# Designing a minibinder against 7,8-dihydroneopterin aldolase

The target, bacterial 7,8-dihydroneopterin aldolase: MSRDIVYIRDLQVETIIGIYDWERKIKQTVSIDIEMATDIAKAAKSDNIEDALNYKAVGKRIIKLVADSEYQLIETMVETIAQIVLKEFNVNWLRLRVSKPGALRGAKDVGIVIERQNAE

The starting binder, 68 residues long: QKYFAVFEELIRKDPELFYDIMEKMQEKYGKKFYENPEKLEEFMKLLAENAKDDEEKREILEARERAR

Computed backbone of the complex, before any changes:
């Protein structure tokens, strides 16, 4: 099934992430990409902002969640973001990437990509 | 402690270098090596020695002086 996507790329957020004792004491930048399925047809026809997915509100919600968090694992962070977006916004499918630059020798970044959707 | 602020500055600027040297030091001396001033100094020296260019080396050395 074809789907229209609204996306946010390289949303950079300062947060506490990692398992090392020193990681618990400092903030690091994570990069977040999210793709959200939406039907753009109604907004395109009406040219009315109220008919469009409010990606600014989604972005602000993700920033607050992550900036206020102290997760040890990227796995936990990425899943929590996904469930909040699916629950609090009119989004039924998303693809989400969270990455941590430089965390592995020789790699530019290390991250997780997930795809989630509401049942039905 | 002053060194966590320095760590935060340095990892933001060059996370790959920071993690590389941090993990080597942790493997060699234990996960809290930086609580020993002599080992913290060794860590800062290794960061500077492995900096990608003279500008990064200078930034690391300046950060070291602020942490003293």
């Amino acid at each position: 099934m074809s789907r229209d996507i609204v996306y946010i790329r390289d949303l950079q957020v300062e947060t506490i992430i990692g398992i090392y004792d020193w990681e618990r004491k400092i903030k690091q930048t994570v990069s977040i990409d999210i793709e959200m399925a939406t039907d753009i047809a109604k907004a395109a026809k009406s040219d009315n902002i109220e008919d469009a997915l409010n990606y600014k509100a989604v972005g602000k919600r993700i920033i607050k969640l992550v900036a206020d968090s102290e997760y040890q694992l990227i796995e936990t962070m990425v899943e929590t973001i996904a469930q909040i977006v699916l629950k609090e916004f009119n989004v039924n499918w998303l693809r989400l990437r969270v990455s941590k630059p430089g965390a592995l020798r020789g790699a530019k970044d290390v991250g997780i990509v997930i795809e989630r959707q509401n049942a039905e | 402690q002053k060194y966590f602020a320095v760590f935060e500055e340095l990892i933001r600027k060059d996370p790959e270098l920071f993690y590389d040297i941090m993990e080597k030091m942790q493997e060699k001396y234990g996960k809290k090596f930086y609580e020993n001033p002599e080992k913290l100094e060794e860590f800062m020296k290794l960061l500077a020695e492995n900096a990608k260019d003279d500008e990064e080396k200078r930034e690391i050395l300046e950060a070291r002086e602020r942490a003293r």

The site joins two stretches of the target. One runs from E14 to Q28 and includes Y20, D21, W22 and I26. The other runs from K100 to G106, passing from a strand into a loop. The binder meets them with helix 1, helix 2 and the following loop.

All structures here are generated by a model, and every effect on binding is predicted from them, not measured. Each trial is made on, and compared with, the reference: the best design so far.

## The aromatic residues around target W22

Trial 1 combines F4->L + Y19->Q + Y34->R, and computed binding goes down sharply. In the reference, binder F4 in helix 1, Y19 in helix 2 and Y34 in the loop all lie against target W22. Y19 also hydrogen bonds to target E23, Q28 and K100. The variant cannot be placed reliably on the target. Stripping these rings from around the tryptophan is a plausible cause, but their separate effects are unknown.

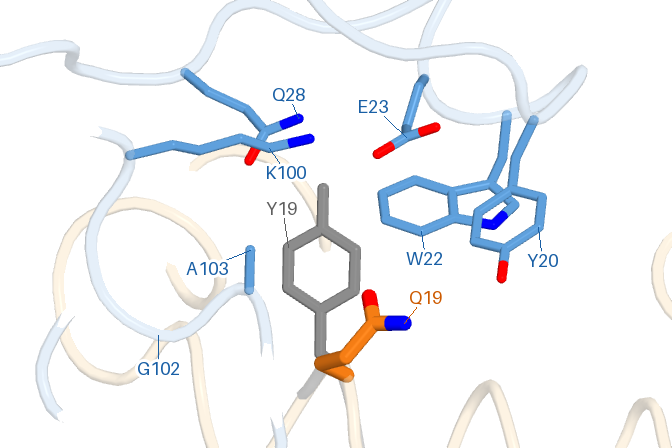
Y19->Q, laid onto the earlier pose near target Y20, W22, E23, Q28 and K100, with the old side chain gray, the new one orange and target residues blue. Each close-up shows one of several predicted models, with close polar atoms joined by dashes; the text goes by what most predictions agree on, which may be fewer bonds.

Trial 2, F4->Y, ranks better and becomes the reference. Tyrosine keeps the ring against target W22, K25 and I26, while nearby binder F7 gains contact with W22. The added hydroxyl has no evident hydrogen bond to the target, so the benefit may come from a small adjustment in how helix 1 sits.

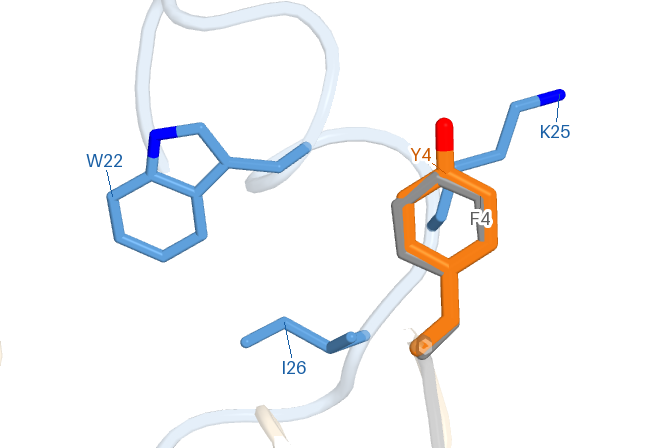
F4->Y beside target W22, K25 and I26.

## Helix 2 and the following loop

In trial 3, E23->I leaves predicted affinity about level, and the reference stands. Binder E23, in helix 2, both touches target Y20 and hydrogen bonds to it. Isoleucine keeps only the nonpolar contact. Either the bond is worth little here or the hydrophobic side chain makes up for it.

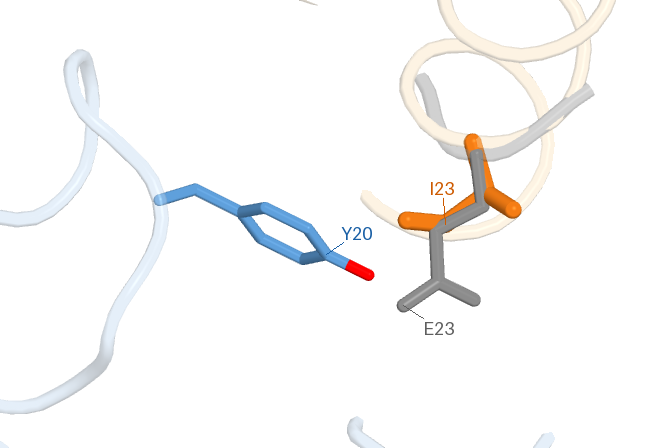
E23->I next to target Y20.

Trial 4 makes Y19->Q + E23->F + K24->Y, all in helix 2, and comes out far behind in the prediction. Binder Q19 still touches target W22 but loses the tyrosine's other contacts, including its hydrogen bonds. Binder F23 does not hold on to target Y20. Y24 removes a positive charge near target R105 but finds no lasting partner. The losses at position 19 look the most serious, although this trial does not isolate them.

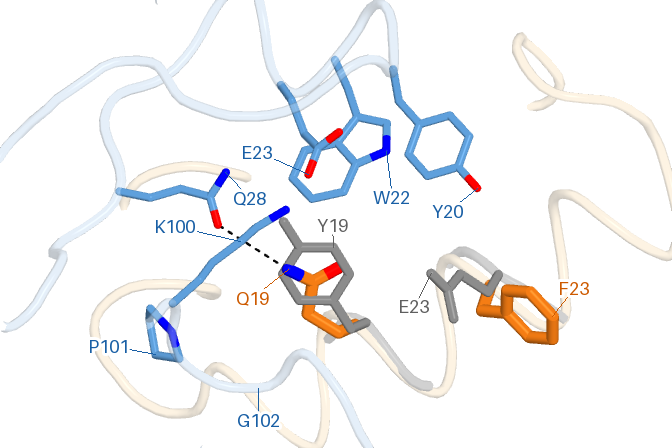
Y19->Q + E23->F, with target residues including Y20, W22, Q28 and K100.

With K32->Y in trial 5, predicted affinity falls steeply. Lysine in the binder's loop forms a salt bridge with target D21, which neutral tyrosine cannot replace. Farther away, binder Y4 and F7 lose contact with target W22. This suggests that the charge pair helps position the binder as a whole.

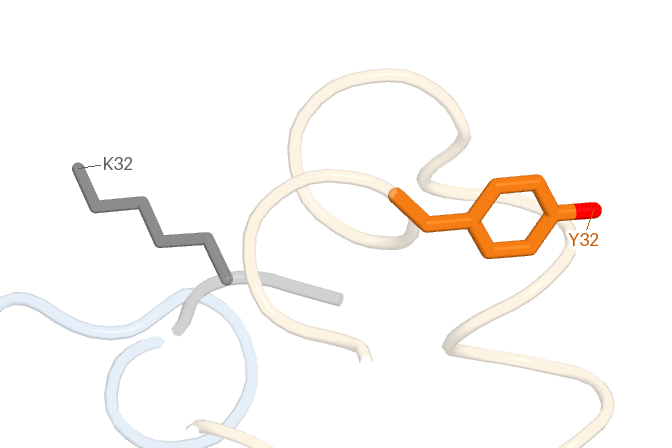
K32->Y, with the old binder laid onto the new pose and no target residue close enough to draw.

## The binder's acidic side chains

Trial 6, E8->Q + E23->D + E41->D, is computed to be favorable, and all three changes enter the reference. In helix 1, Q8 keeps the glutamate's contacts with target I26 and K27, including a hydrogen bond to the K27 backbone, which requires no charge. Binder D23 leaves target Y20 and only grazes A103. Position 41, in helix 3, has no stable target contact before or after. Elsewhere, binder F18, Y19 and K31 gain contacts with target I26, A103 and Y20 respectively, while some other packing is lost. No single change can take the credit.

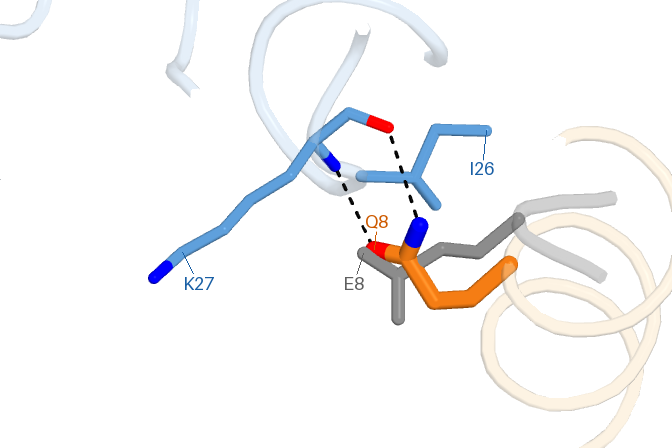
E8->Q beside target I26 and K27.

Trial 7 tests E16->Q, which ranks about the same and is not kept. Binder E16, in helix 2, only brushes target G102. Glutamine brushes target R105 and G106 as well, without forming anything firm. The negative charge at this position seems dispensable.

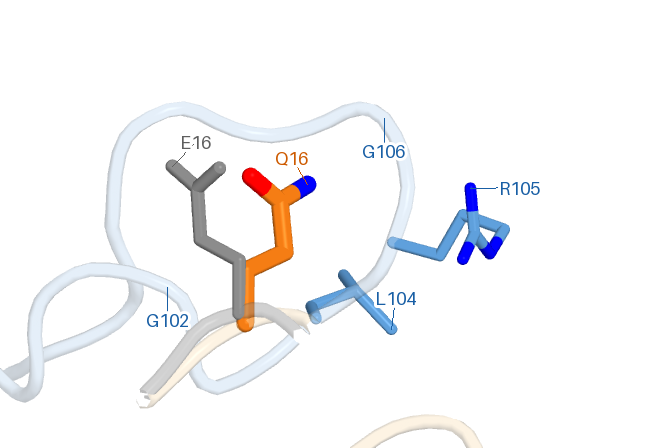
E16->Q near target G102, L104, R105 and G106.

In trial 8, D23->A sends computed binding far down. The aspartate's marginal contact with target A103 disappears, as does the hydrogen bond from binder Q26 to target W22. An indirect effect is possible, but the contacts do not explain so large a drop, especially since isoleucine is tolerated here in an earlier reference.

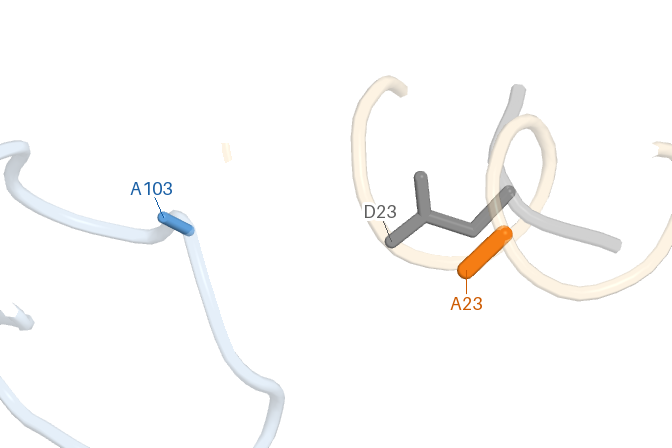
D23->A near target A103.

## Helix 2 between target W22 and G102

Trial 9, Y19->L, ranks worse. Binder Y19 now spans the site, touching target W22 and Q28 on one side and K100, G102 and A103 on the other, with a hydrogen bond to Q28. Leucine retains only W22 and G102. It appears to supply some hydrophobic contact while lacking the reach and polar tip needed for the rest.

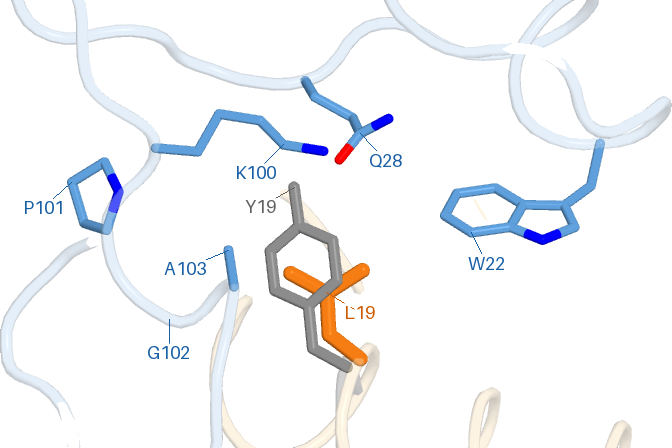
Y19->L among target W22, Q28 and K100 to A103.

F18->A, in trial 10, is computed to be strongly unfavorable. The phenylalanine on helix 2 rests against target W22 and I26, and alanine's methyl group reaches neither. Binder Y4 also loses target W22, and binder I11 loses target I26. The ring probably both covers nonpolar target surface and supports its neighbours from helix 1.

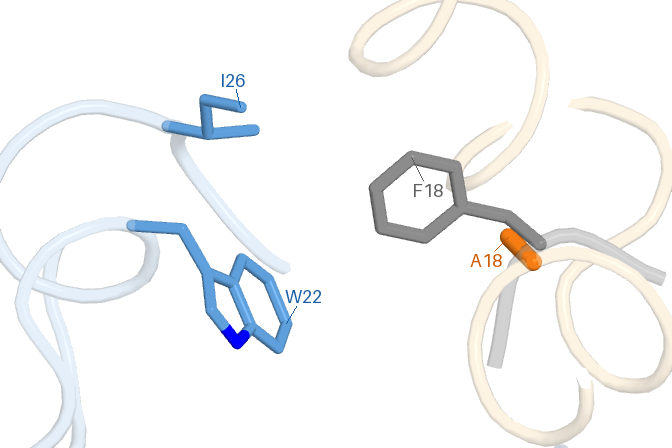
F18->A beside target W22 and I26.

Trial 11 makes E16->D, and predicted affinity falls a long way. The shorter acid turns a glancing contact with target G102 into a hydrogen bond to its backbone. Although some packing is gained elsewhere, binder Y4, F7 and F18 all lose target I26. Since glutamine is tolerated, length seems to matter more than charge: forming the new bond may draw the binder away from I26. A new hydrogen bond has to be weighed against what moves to accommodate it.

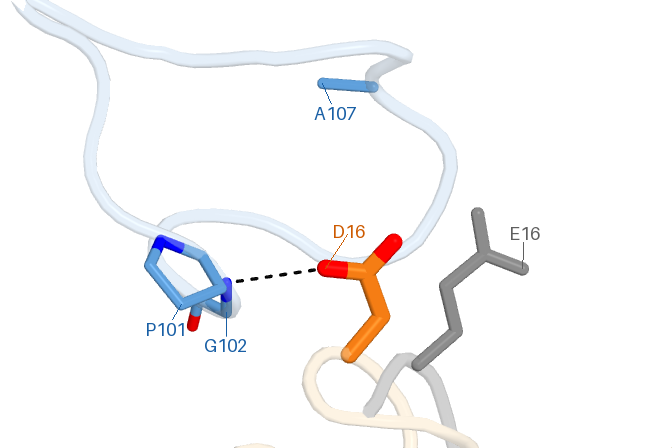
E16->D with target P101, G102 and A107.

## Around target Y20, E14 and R105

In trial 12, Q26->M comes out ahead in the prediction and is carried forward. The glutamine in helix 2 hydrogen bonds to target W22, whereas methionine lies against target Y20. Its flexible, nonpolar side chain suits an aromatic surface, and that contact apparently outweighs the lost bond.

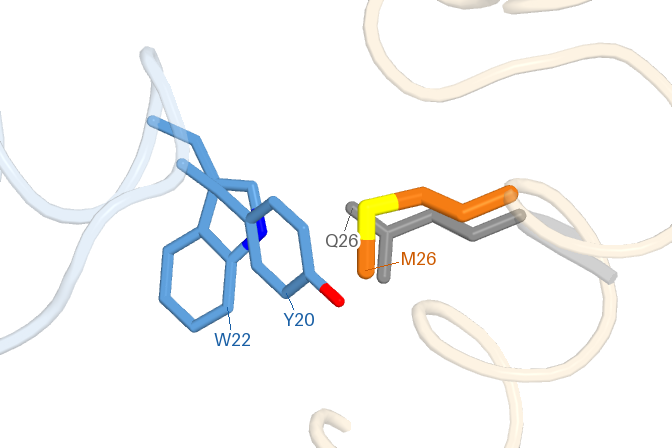
Q26->M beside target Y20 and W22.

Trial 13 combines Q8->Y + P15->A + D23->E, and computed binding goes down. Binder Y8 touches and hydrogen bonds to target E14, giving up target I26 and K27. In helix 2, A15 skims target P101 and G102 much as proline does, and binder E23 has no stable partner. Binder F7 and F18 also lose target I26. Uncovering that residue may again be costly, though the responsible change cannot be singled out.

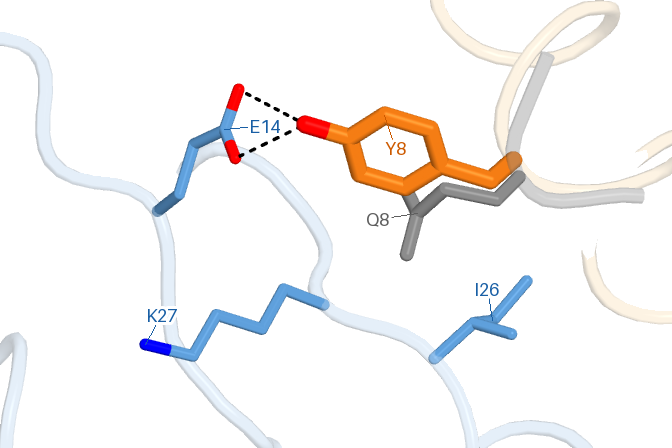
Q8->Y with target E14, I26 and K27.

Trial 14, F18->P + D20->Y + M26->G, ranks far worse. These changes remove the ring against target W22 and I26, the salt bridge to target R105 and the methionine against target Y20. No dependable binding arrangement emerges, so the new contacts are unknown. Proline and glycine both tend to destabilize helices, and helix 2 itself may suffer.

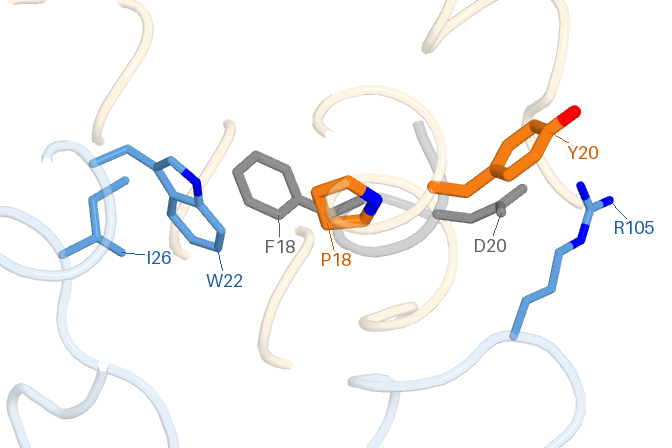
D20->Y + F18->P with target W22, I26 and R105.

## The surface from target D21 to Q28

With Q8->H + Y19->R + D23->E in trial 15, predicted affinity falls sharply. Binder H8 keeps target I26 but trades the K27 backbone bond for one to target E14, while binder E23 makes no lasting contact. Binder R19 hydrogen bonds to target Q28 and the backbone of P101 and G102. However, it leaves target W22 and brings a positive charge close to K100. Repulsion and lost packing may outweigh the new bonds, but the three changes are not separated.

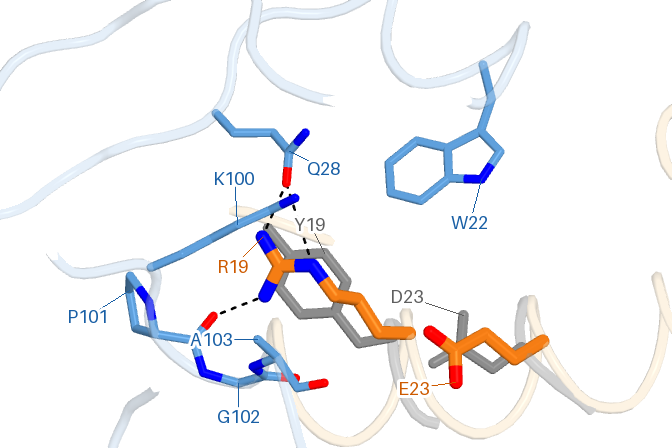
Y19->R + D23->E with target W22, Q28 and K100 to A103.

Trial 16 tests Y34->R alone, and it comes out far behind in the prediction. The loop tyrosine lies against target W22 and hydrogen bonds to its backbone, whereas arginine merely grazes target D21. Binder E35 gains a salt bridge to target K25, but binder K32 loses its bridge to D21. The tyrosine likely helps seat the loop in a way that an extra positive charge cannot.

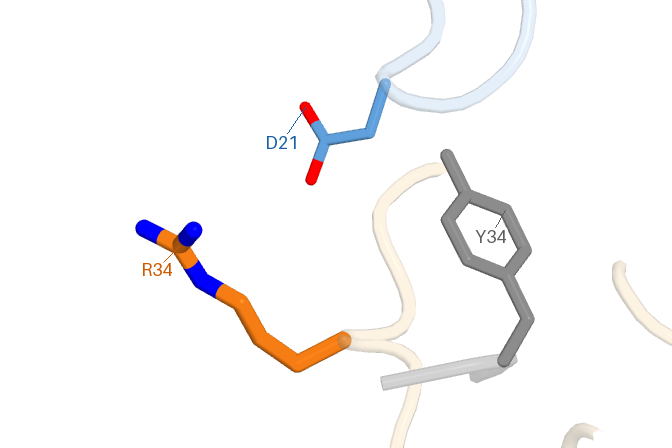
Y34->R near target D21, with the old binder laid onto the new pose.

In trial 17, Y19->F is computed to be highly unfavorable. Phenylalanine lacks only the hydroxyl and keeps much of the packing. It loses the hydrogen bond to target Q28 and the contact with K100, and binder F18 slips off target I26. Together with the leucine result, this suggests that the hydroxyl matters. The contacts do not clearly explain why phenylalanine costs more than leucine, and the two are tested on different references.

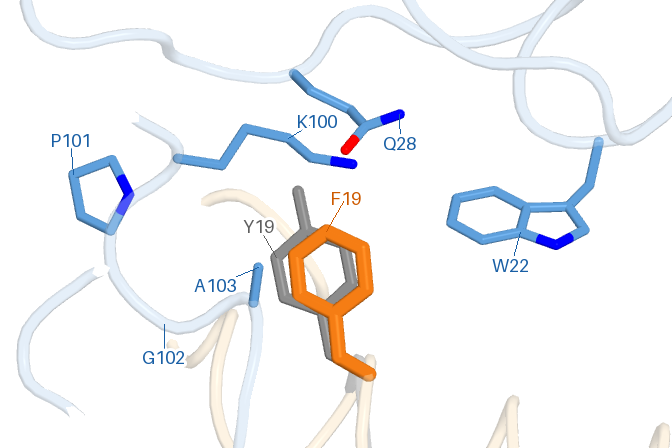
Y19->F among target W22, Q28 and K100 to A103.

Trial 18 makes Y4->D, and computed binding goes down steeply. Where the tyrosine covers target W22, K25 and I26, aspartate scarcely reaches the latter two. Binder Q8 also loses target I26 and its bond to the K27 backbone, and binder I11 loses target W22. A short, charged side chain seems poorly suited to a patch that accepts both phenylalanine and tyrosine.

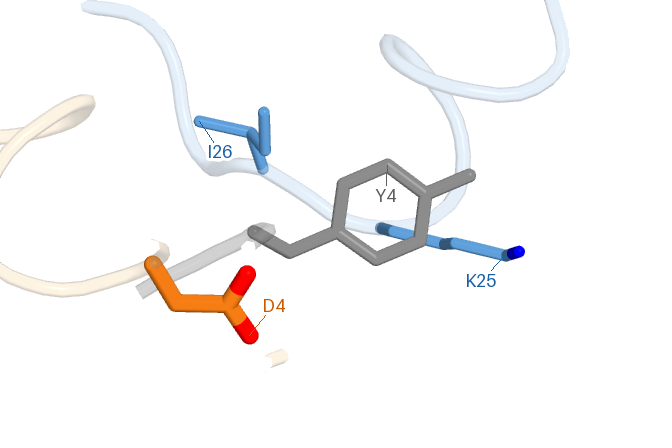
Y4->D near target K25 and I26, with the old binder laid onto the new pose.

## The whole interface

The best design is the one from trial 12. It carries F4->Y + E8->Q + E23->D + Q26->M + E41->D, ranks far better than the start and has a confidently predicted interface.

Its sequence: QKYYAVFQELIRKDPELFYDIMDKMMEKYGKKFYENPEKLDEFMKLLAENAKDDEEKREILEARERAR

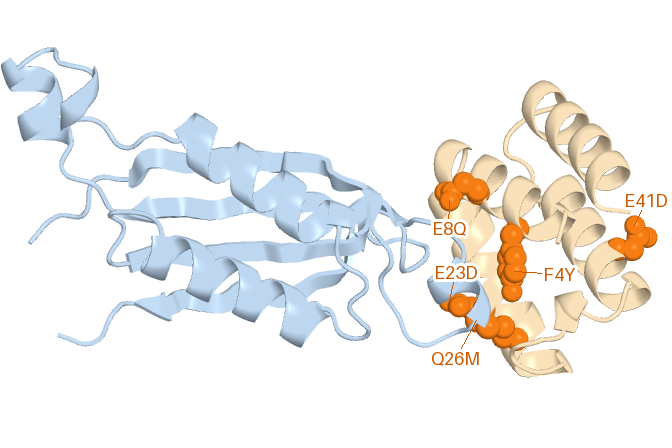
The final complex, with the target pale blue, the binder pale orange and side chains that differ from the start shown as orange spheres.

The predictions favor a binder that surrounds target W22 and I26 with large aromatic and nonpolar side chains. Single changes support tyrosine at binder position 4, phenylalanine at 18 and tyrosine at 34. Binder I11 and M22 join this cluster but are untested. At position 19, tyrosine is preferred over every replacement tried, probably because it combines packing on target W22 with a hydrogen bond to target Q28.

Around that core, the predictions favor methionine at binder position 26 against target Y20, and lysine at 32 opposite target D21. Position 16 accepts glutamate or glutamine, and position 23 prefers aspartate to alanine for unclear reasons. The best design also keeps binder Q8 bonded to the target K27 backbone, and binder R12 and D20 paired with target E14 and R105, although their individual contributions are not isolated.

The predictions disfavor shrinking the aromatic residues or replacing them with charges, removing the hydroxyl of binder Y19, and shortening position 16 to aspartate. Helix-breaking residues in helix 2 and a positive charge beside target K100 are also suspect, though tested only in combinations. Designs that gain a hydrogen bond or salt bridge while giving up packing on target W22 or I26 repeatedly rank worse.